# Designing a minibinder for a bacterial dehydratase

The target is a bacterial 3-hydroxyacyl-[acyl-carrier-protein] dehydratase.

Target sequence: MSEIKSLLPHRDPFLFVDEISQADEDTIVGVRTFESEQFFQGHFPGYPVVPGVVLVETMAQVGGAGVRKTGIIGDDKLFFLATIEKAKFRRQVRPGDTVRIEVRNLRASSRMLKQSGIVYVGDEIAAEAQWMCIVSDASALPD

Starting binder: SNYVNVDELMEIAYDIAVKAKSPKELKRKLIDLFKKYAGRLRPDDKDDFFEFLIALFNLFAGGKVTLDLAPYYNQ

Backbone model:
């Protein structure tokens, strides 16, 4: 099992992080190559491009994996995306592109994770956003 | 001034949400908590707490009742 699968509950086809290359209390860096994704068939036929919402999800997964890797938030917690703000998409990410995802912790506590992130292809910014998650025990979720 | 710890308030709110027996009870208790402490939070903490309570309510209440904290924001 990869390190990422030990840091995140996500699995294919909804796991978008290949590795965490750096993680400390302020900064998390992840890497992903978008090669053969199911969503390329539908987004769009004849013109495959990574959806902007997938880039936001990718940033949030990197942020969640990073805070688990550093131990800021415990392994037994789930993150529920509550807000997305200031999302901007500046360059398409296409099949074969490798992205570097840089995430910063704005607030990381027992119940709230607020982060910002930037997706790079080479030296170009492809996407950026801020988001907030509620941090919950799995056992506390309503039935 | 003597600001309260917002992380402790978020934990209190979380416990309220886990234990509440109805969306209306949860709504009432979260409004009461915000009214009691919002004036004792730093501006950035108050904004985070405001958004946290709305998101917490949406997660635990199932979406049939709306939580509106805006009337109490500037008290």
């Amino acid at each position: 099992m990869s390190e990422i699968k030990s840091l995140l509950p996500h699995r294919d086809p909804f796991l978008f992080v290949d590795e965490i290359s750096q993680a400390d209390e302020d900064t998390i860096v992840g890497v992903r190559t978008f090669e053969s994704e199911q969503f390329f068939q539908g987004h769009f036929p004849g013109y495959p491009v990574v959806p902007g919402v997938v880039l936001v999800e990718t940033m949030a997964q990197v942020g969640g994996a990073g805070v688990r890797k550093t131990g800021i938030i415990g392994d037994d917690k789930l993150f529920f995306l509550a807000t997305i703000e200031k999302a901007k998409f500046r360059r398409q990410v296409r099949p074969g592109d490798t992205v570097r995802i840089e995430v910063r912790n704005l607030r990381a506590s027992s119940r709230m994770l607020k982060q910002s992130g930037i997706v790079y292809v080479g030296d170009e910014i492809a996407a950026e956003a801020q988001w907030m998650c509620i941090v919950s025990d799995a056992s506390a979720l309503p039935d | 001034s003597n600001y309260v710890n917002v992380d402790e308030l978020m934990e209190i709110a979380y416990d309220i949400a886990v234990k509440a027996k109805s969306p209306k009870e949860l709504k009432r208790k979260l409004i009461d908590l915000f009214k009691k402490y919002a004036g004792r939070l730093r501006p950035d903490d108050k904004d985070d707490f405001f958004e946290f309570l709305i998101a917490l309510f949406n997660l635990f209440a199932g979406g049939k009742v709306t939580l509106d904290l805006a009337p109490y924001y500037n008290q």

All structures and binding outcomes here are computed, not measured.

## A binder loop and the two contact helices

Binder residue A70 sits in a loop, with no lasting contact with the target. Would you keep the A70->E variant or drop it?

Prediction: Either way, modelled binding hardly shifts. Glutamate finds no partner either, and the starting design stays.

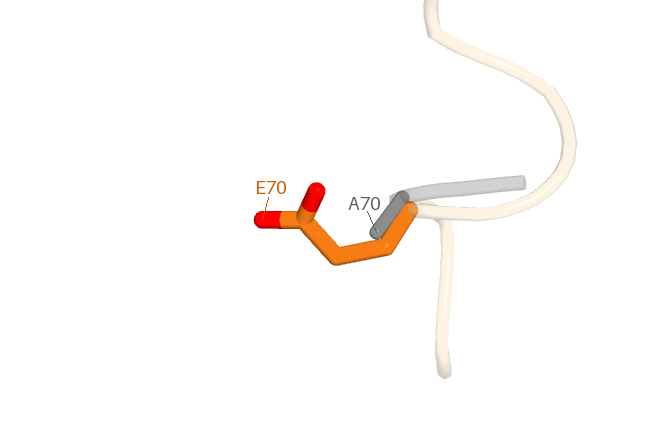
A70->E, with the old side chain gray and the new one orange; target residues, blue elsewhere, are too distant to draw. Here and below, any dashes link polar atoms that lie close in one sampled model; the discussion ignores those that don't recur across predictions.

In binder helix 1, Y14 rests against target R111 and S136 and hydrogen-bonds to S136 and the D137 backbone. In helix 3, D48 touches target M112 and forms salt bridges with R107 and K114. What's the likely effect of Y14->Q with D48->S?

Prediction: Likely a large loss in computed binding. Q14 hydrogen-bonds to target R111 and the V135 backbone, and S48 to target R107. These bonds probably cannot replace an aromatic ring and a negative charge, though the two effects cannot be separated.

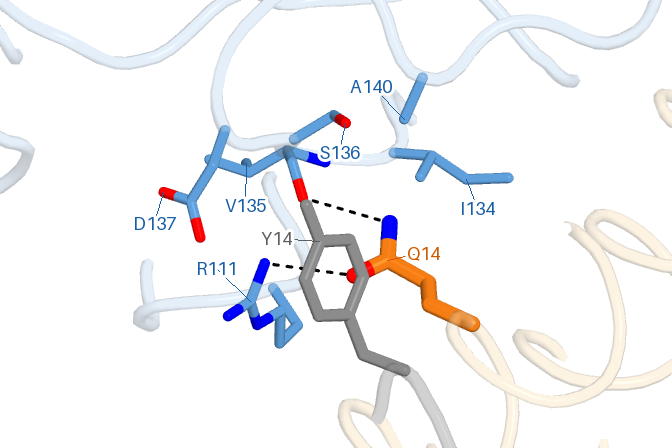
Y14->Q beside target R111, V135, S136 and D137.

Binder A55, in helix 3, touches only target I134. What verdict would you give A55->V together with Y14->H, which shortens the ring beside target S136 and D137?

Prediction: Unfavourable; predicted binding goes down. V55 adds target A82 and M132, while H14 keeps the bond to target S136 but loses the one to D137. Either the missing bond or valine's bulk could be responsible.

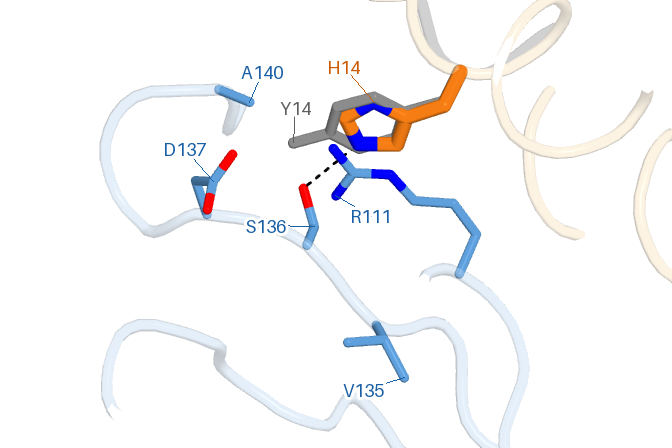
Y14->H beside target R111, S136 and D137.

Further along helix 3, binder F60 lies against target A140 and P142. Does a variant combining F60->L and A55->I gain or lose affinity?

Prediction: It loses modelled affinity. I55 reaches target A82, T83, M132 and I134, but L60 has no stable contact. Extra packing at one position apparently does not guarantee a better interface.

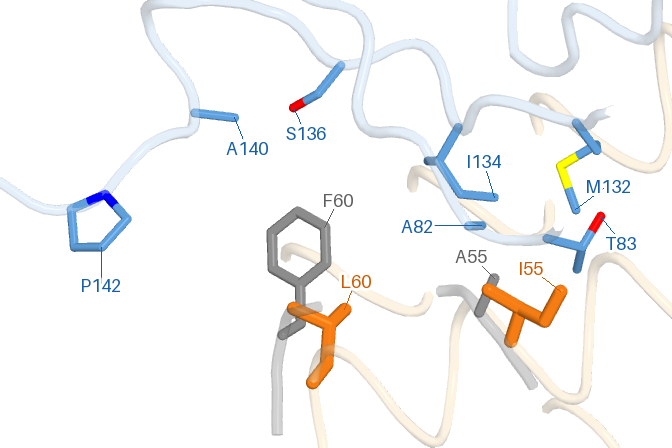
A55->I and F60->L with target A82, M132, I134, A140 and P142.

## Helix 3 and the target's strands

Binder E51 only grazes target T83 and M132, while F52 sits against target R111, M112 and I134. What would you expect from E51->K with F52->W?

Prediction: Stronger binding is expected, and both substitutions are carried forward. K51 meets target T83 and forms a salt bridge with E85. W52 keeps the old ring's partners, adds target M132 and hydrogen-bonds to the R111 backbone. Matching charges may help, as may tryptophan's larger ring with its NH donor, but neither is tested alone.

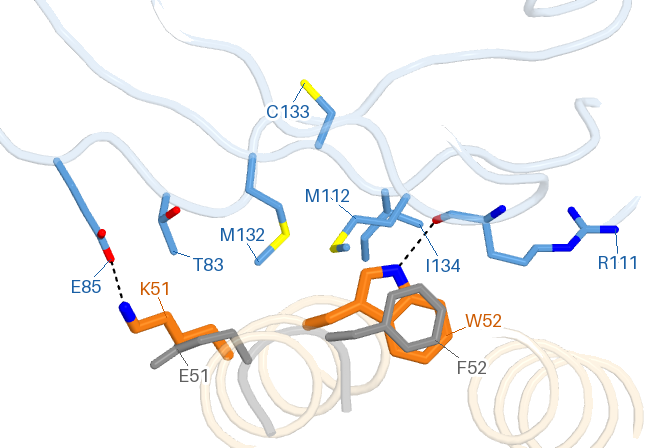
E51->K and F52->W with target T83, E85, R111, M112 and M132.

In the best design so far, binder A55 touches target A82 and I134. Would A55->M compromise the binder's hold?

Prediction: Yes, the hold is predicted to weaken. Methionine reaches only the same two residues, which suggests that its extra length must be accommodated for no return.

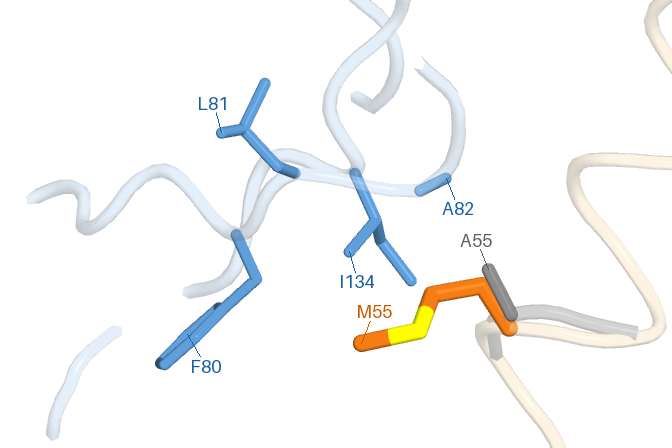
A55->M beside target A82 and I134.

Binder L59, in helix 3, meets a hydrophobic patch of target F80, I134 and L141. Would you keep L59->F or drop it?

Prediction: Either way, computed binding is about the same, so leucine stays. Phenylalanine retains target F80 and I134 and exchanges L141 for S136 and P142, apparently an even trade.

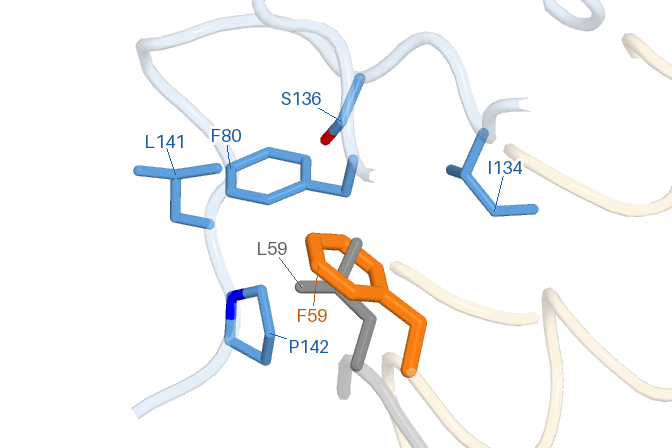
L59->F among target F80, I134, S136, L141 and P142.

What's the likely effect of L59->W, which brings a still larger ring to that patch?

Prediction: Likely a loss in modelled binding. W59 touches target F80 and I134 but not L141, and binder F60 loses target P142. Tryptophan may be bulky enough to disturb its neighbours.

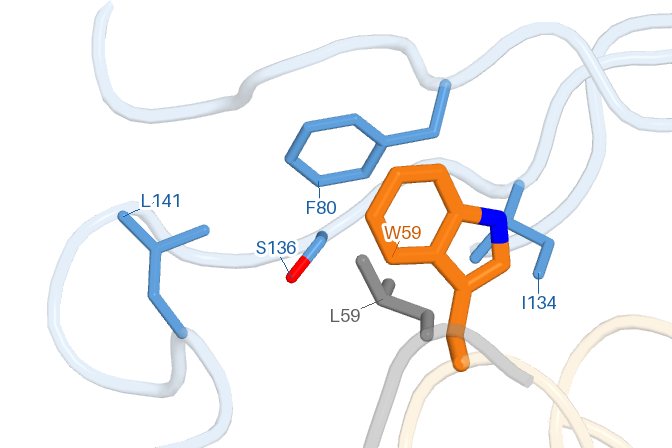
L59->W near target F80, I134 and L141.

## Around the target's R107 to K114 stretch

Binder E11, in helix 1, hydrogen-bonds to target S110 and forms a salt bridge with R111. What verdict would you give E11->R together with A55->P, opposite target A82 and I134?

Prediction: Neutral; predicted binding is flat, and neither is adopted. R11 only brushes the former partners, and P55 keeps just target A82. The contacts do not explain why losing the salt bridge costs so little.

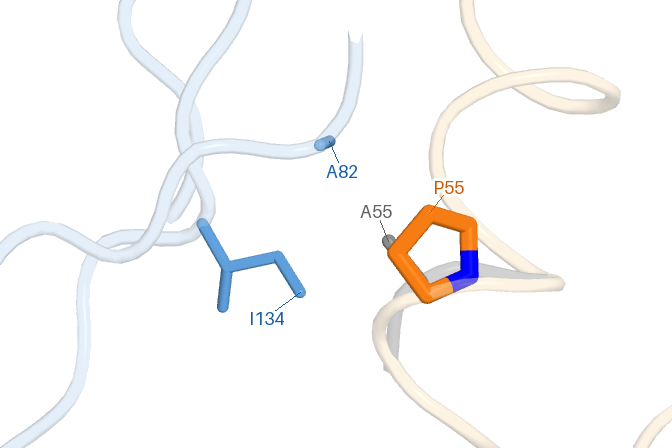
A55->P beside target A82 and I134.

Binder E8 is also in helix 1 but has no steady partner on the target. Does the E8->Y variant gain or lose affinity?

Prediction: Neither; computed affinity is essentially unchanged, and E8 stays. Tyrosine also fails to engage the target, so its ring probably has nothing to contribute.

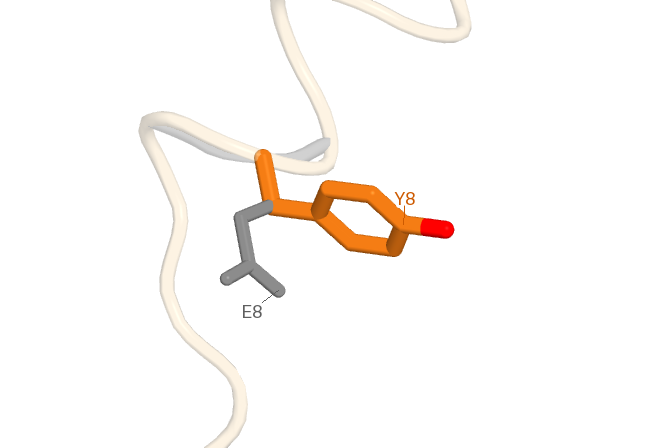
E8->Y, with no target residue near enough to draw.

Binder D48 pairs with target R107 and K114 and touches M112. What would you expect from D48->E, which keeps the charge and adds one carbon?

Prediction: Weaker binding is expected. E48 retains target M112 and the K114 salt bridge but loses R107. With charge unchanged, the shorter aspartate probably just fits this site better.

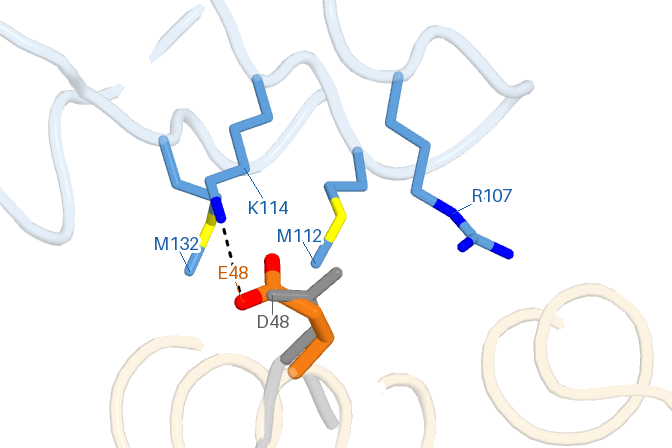
D48->E with target R107, M112 and K114.

Binder M10, in helix 1, leans on target M112. Would M10->I compromise the hold?

Prediction: Unlikely; the modelled hold stays about the same, and methionine remains. Isoleucine keeps target M112 and adds R111, apparently doing the same job with similar hydrophobic bulk.

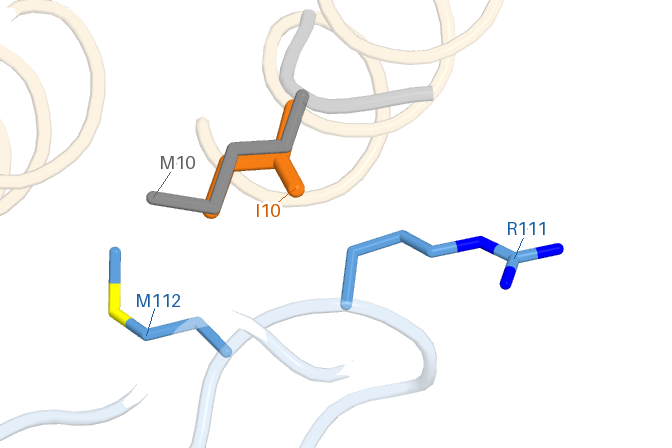
M10->I beside target R111 and M112.

## The flanks of the interface

Binder D7, in helix 1, forms a salt bridge with target R107, while L59 covers target F80, I134 and L141. Would you keep or drop a variant with D7->S and L59->Q?

Prediction: Drop it; predicted binding suffers. S7 scarcely reaches target S109. Q59 trades its hydrophobic contacts for a hydrogen bond to target S136, while binder Y14 loses its own bond to that serine. Lost charge pairing, lost packing or both may be to blame.

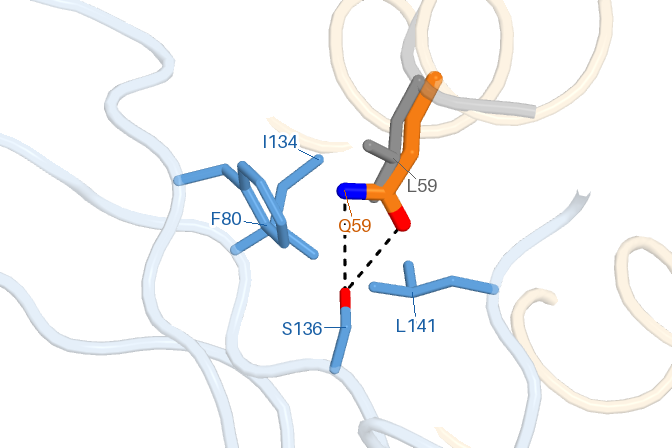
L59->Q with target F80, I134, S136 and L141.

What's the likely effect of combining A55->P, opposite target A82 and I134, with L59->W at the hydrophobic patch?

Prediction: Likely a large loss in computed binding. P55 keeps both partners, while W59 holds target F80 and L141 but exchanges I134 for P142. The contacts alone do not explain so large a drop; perhaps a helix strained by proline accommodates tryptophan less easily.

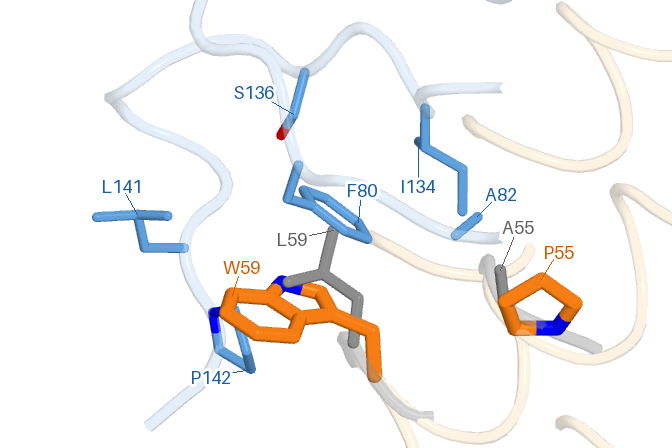
A55->P and L59->W with target F80, A82, I134, L141 and P142.

Back in helix 1, binder M10 touches only target M112. What verdict would you give M10->F?

Prediction: Favourable; modelled binding goes up, making this the best design so far. F10 still touches only target M112, but binder D7, V18 and D48 gain packing against target S109, A140 and K114, respectively. Isoleucine brings some of the same gains without benefit, so the explanation may lie in the fit of the flat, rigid ring.

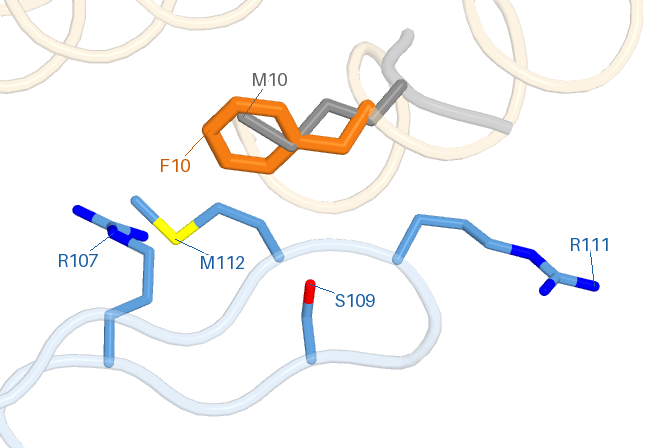
M10->F near target R107, S109, R111 and M112.

With F10 in place, binder L59 still contacts target F80, I134 and L141. Does L59->W gain or lose affinity in this setting?

Prediction: It loses predicted affinity. W59 gives up target I134 for P142, and binder V18 and F60 both lose target A140. Again, the large ring seems to unsettle nearby packing.

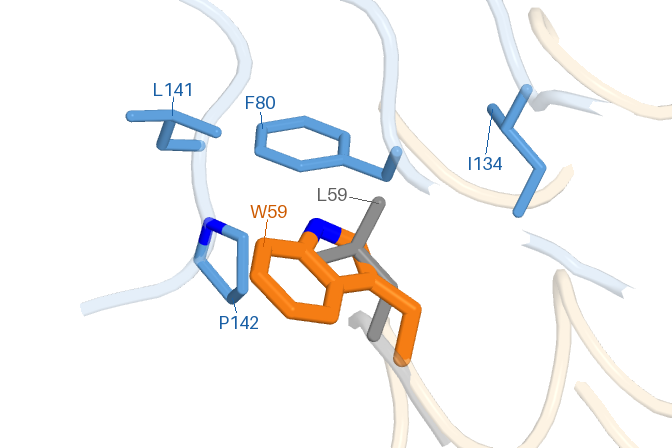
L59->W among target F80, I134, L141 and P142.

Binder V18, in helix 1, touches target A140, and binder F60 touches target A140 and P142. What would you expect from V18->M with F60->Y?

Prediction: Roughly unchanged binding is expected, so neither is kept. Y60 retains target P142 and hydrogen-bonds to S136 and the A140 backbone. However, M18 only skims target A140, and binder W52 loses a bond to the target's C133 backbone, so gains and losses may cancel.

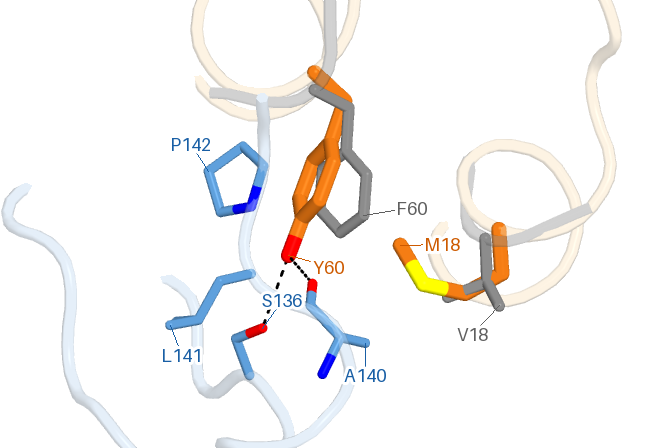
V18->M and F60->Y with target S136, A140 and P142.

## The whole interface

The best design overall carries M10->F, E51->K and F52->W. It is predicted to bind far better than the starting design, and its interface is modelled with confidence.

Final binder: SNYVNVDELFEIAYDIAVKAKSPKELKRKLIDLFKKYAGRLRPDDKDDFFKWLIALFNLFAGGKVTLDLAPYYNQ

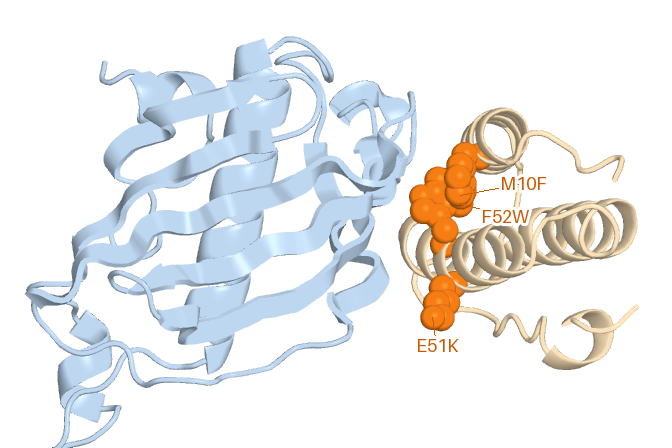
The final complex, with the target pale blue, the binder pale orange and the changed side chains as orange spheres.

The predictions favour a hydrophobic centre, with aromatic binder residues F10 and W52 against target M112. Around it they favour complementary charges: acidic binder D7 and D45 at target R107, the short acid D48 at target K114, and basic K51 at target E85. The evidence supports K51 and W52 only as a pair.

Beyond the centre, they favour keeping binder Y14 bonded to target S136 and D137, a small alanine at 55, leucine or phenylalanine at 59, and an aromatic ring at 60. They argue against glutamate at 48, methionine at 55 and tryptophan at 59, especially alongside proline at 55. Variants that replace Y14 or make position 59 polar also fare worse, though each includes a second substitution.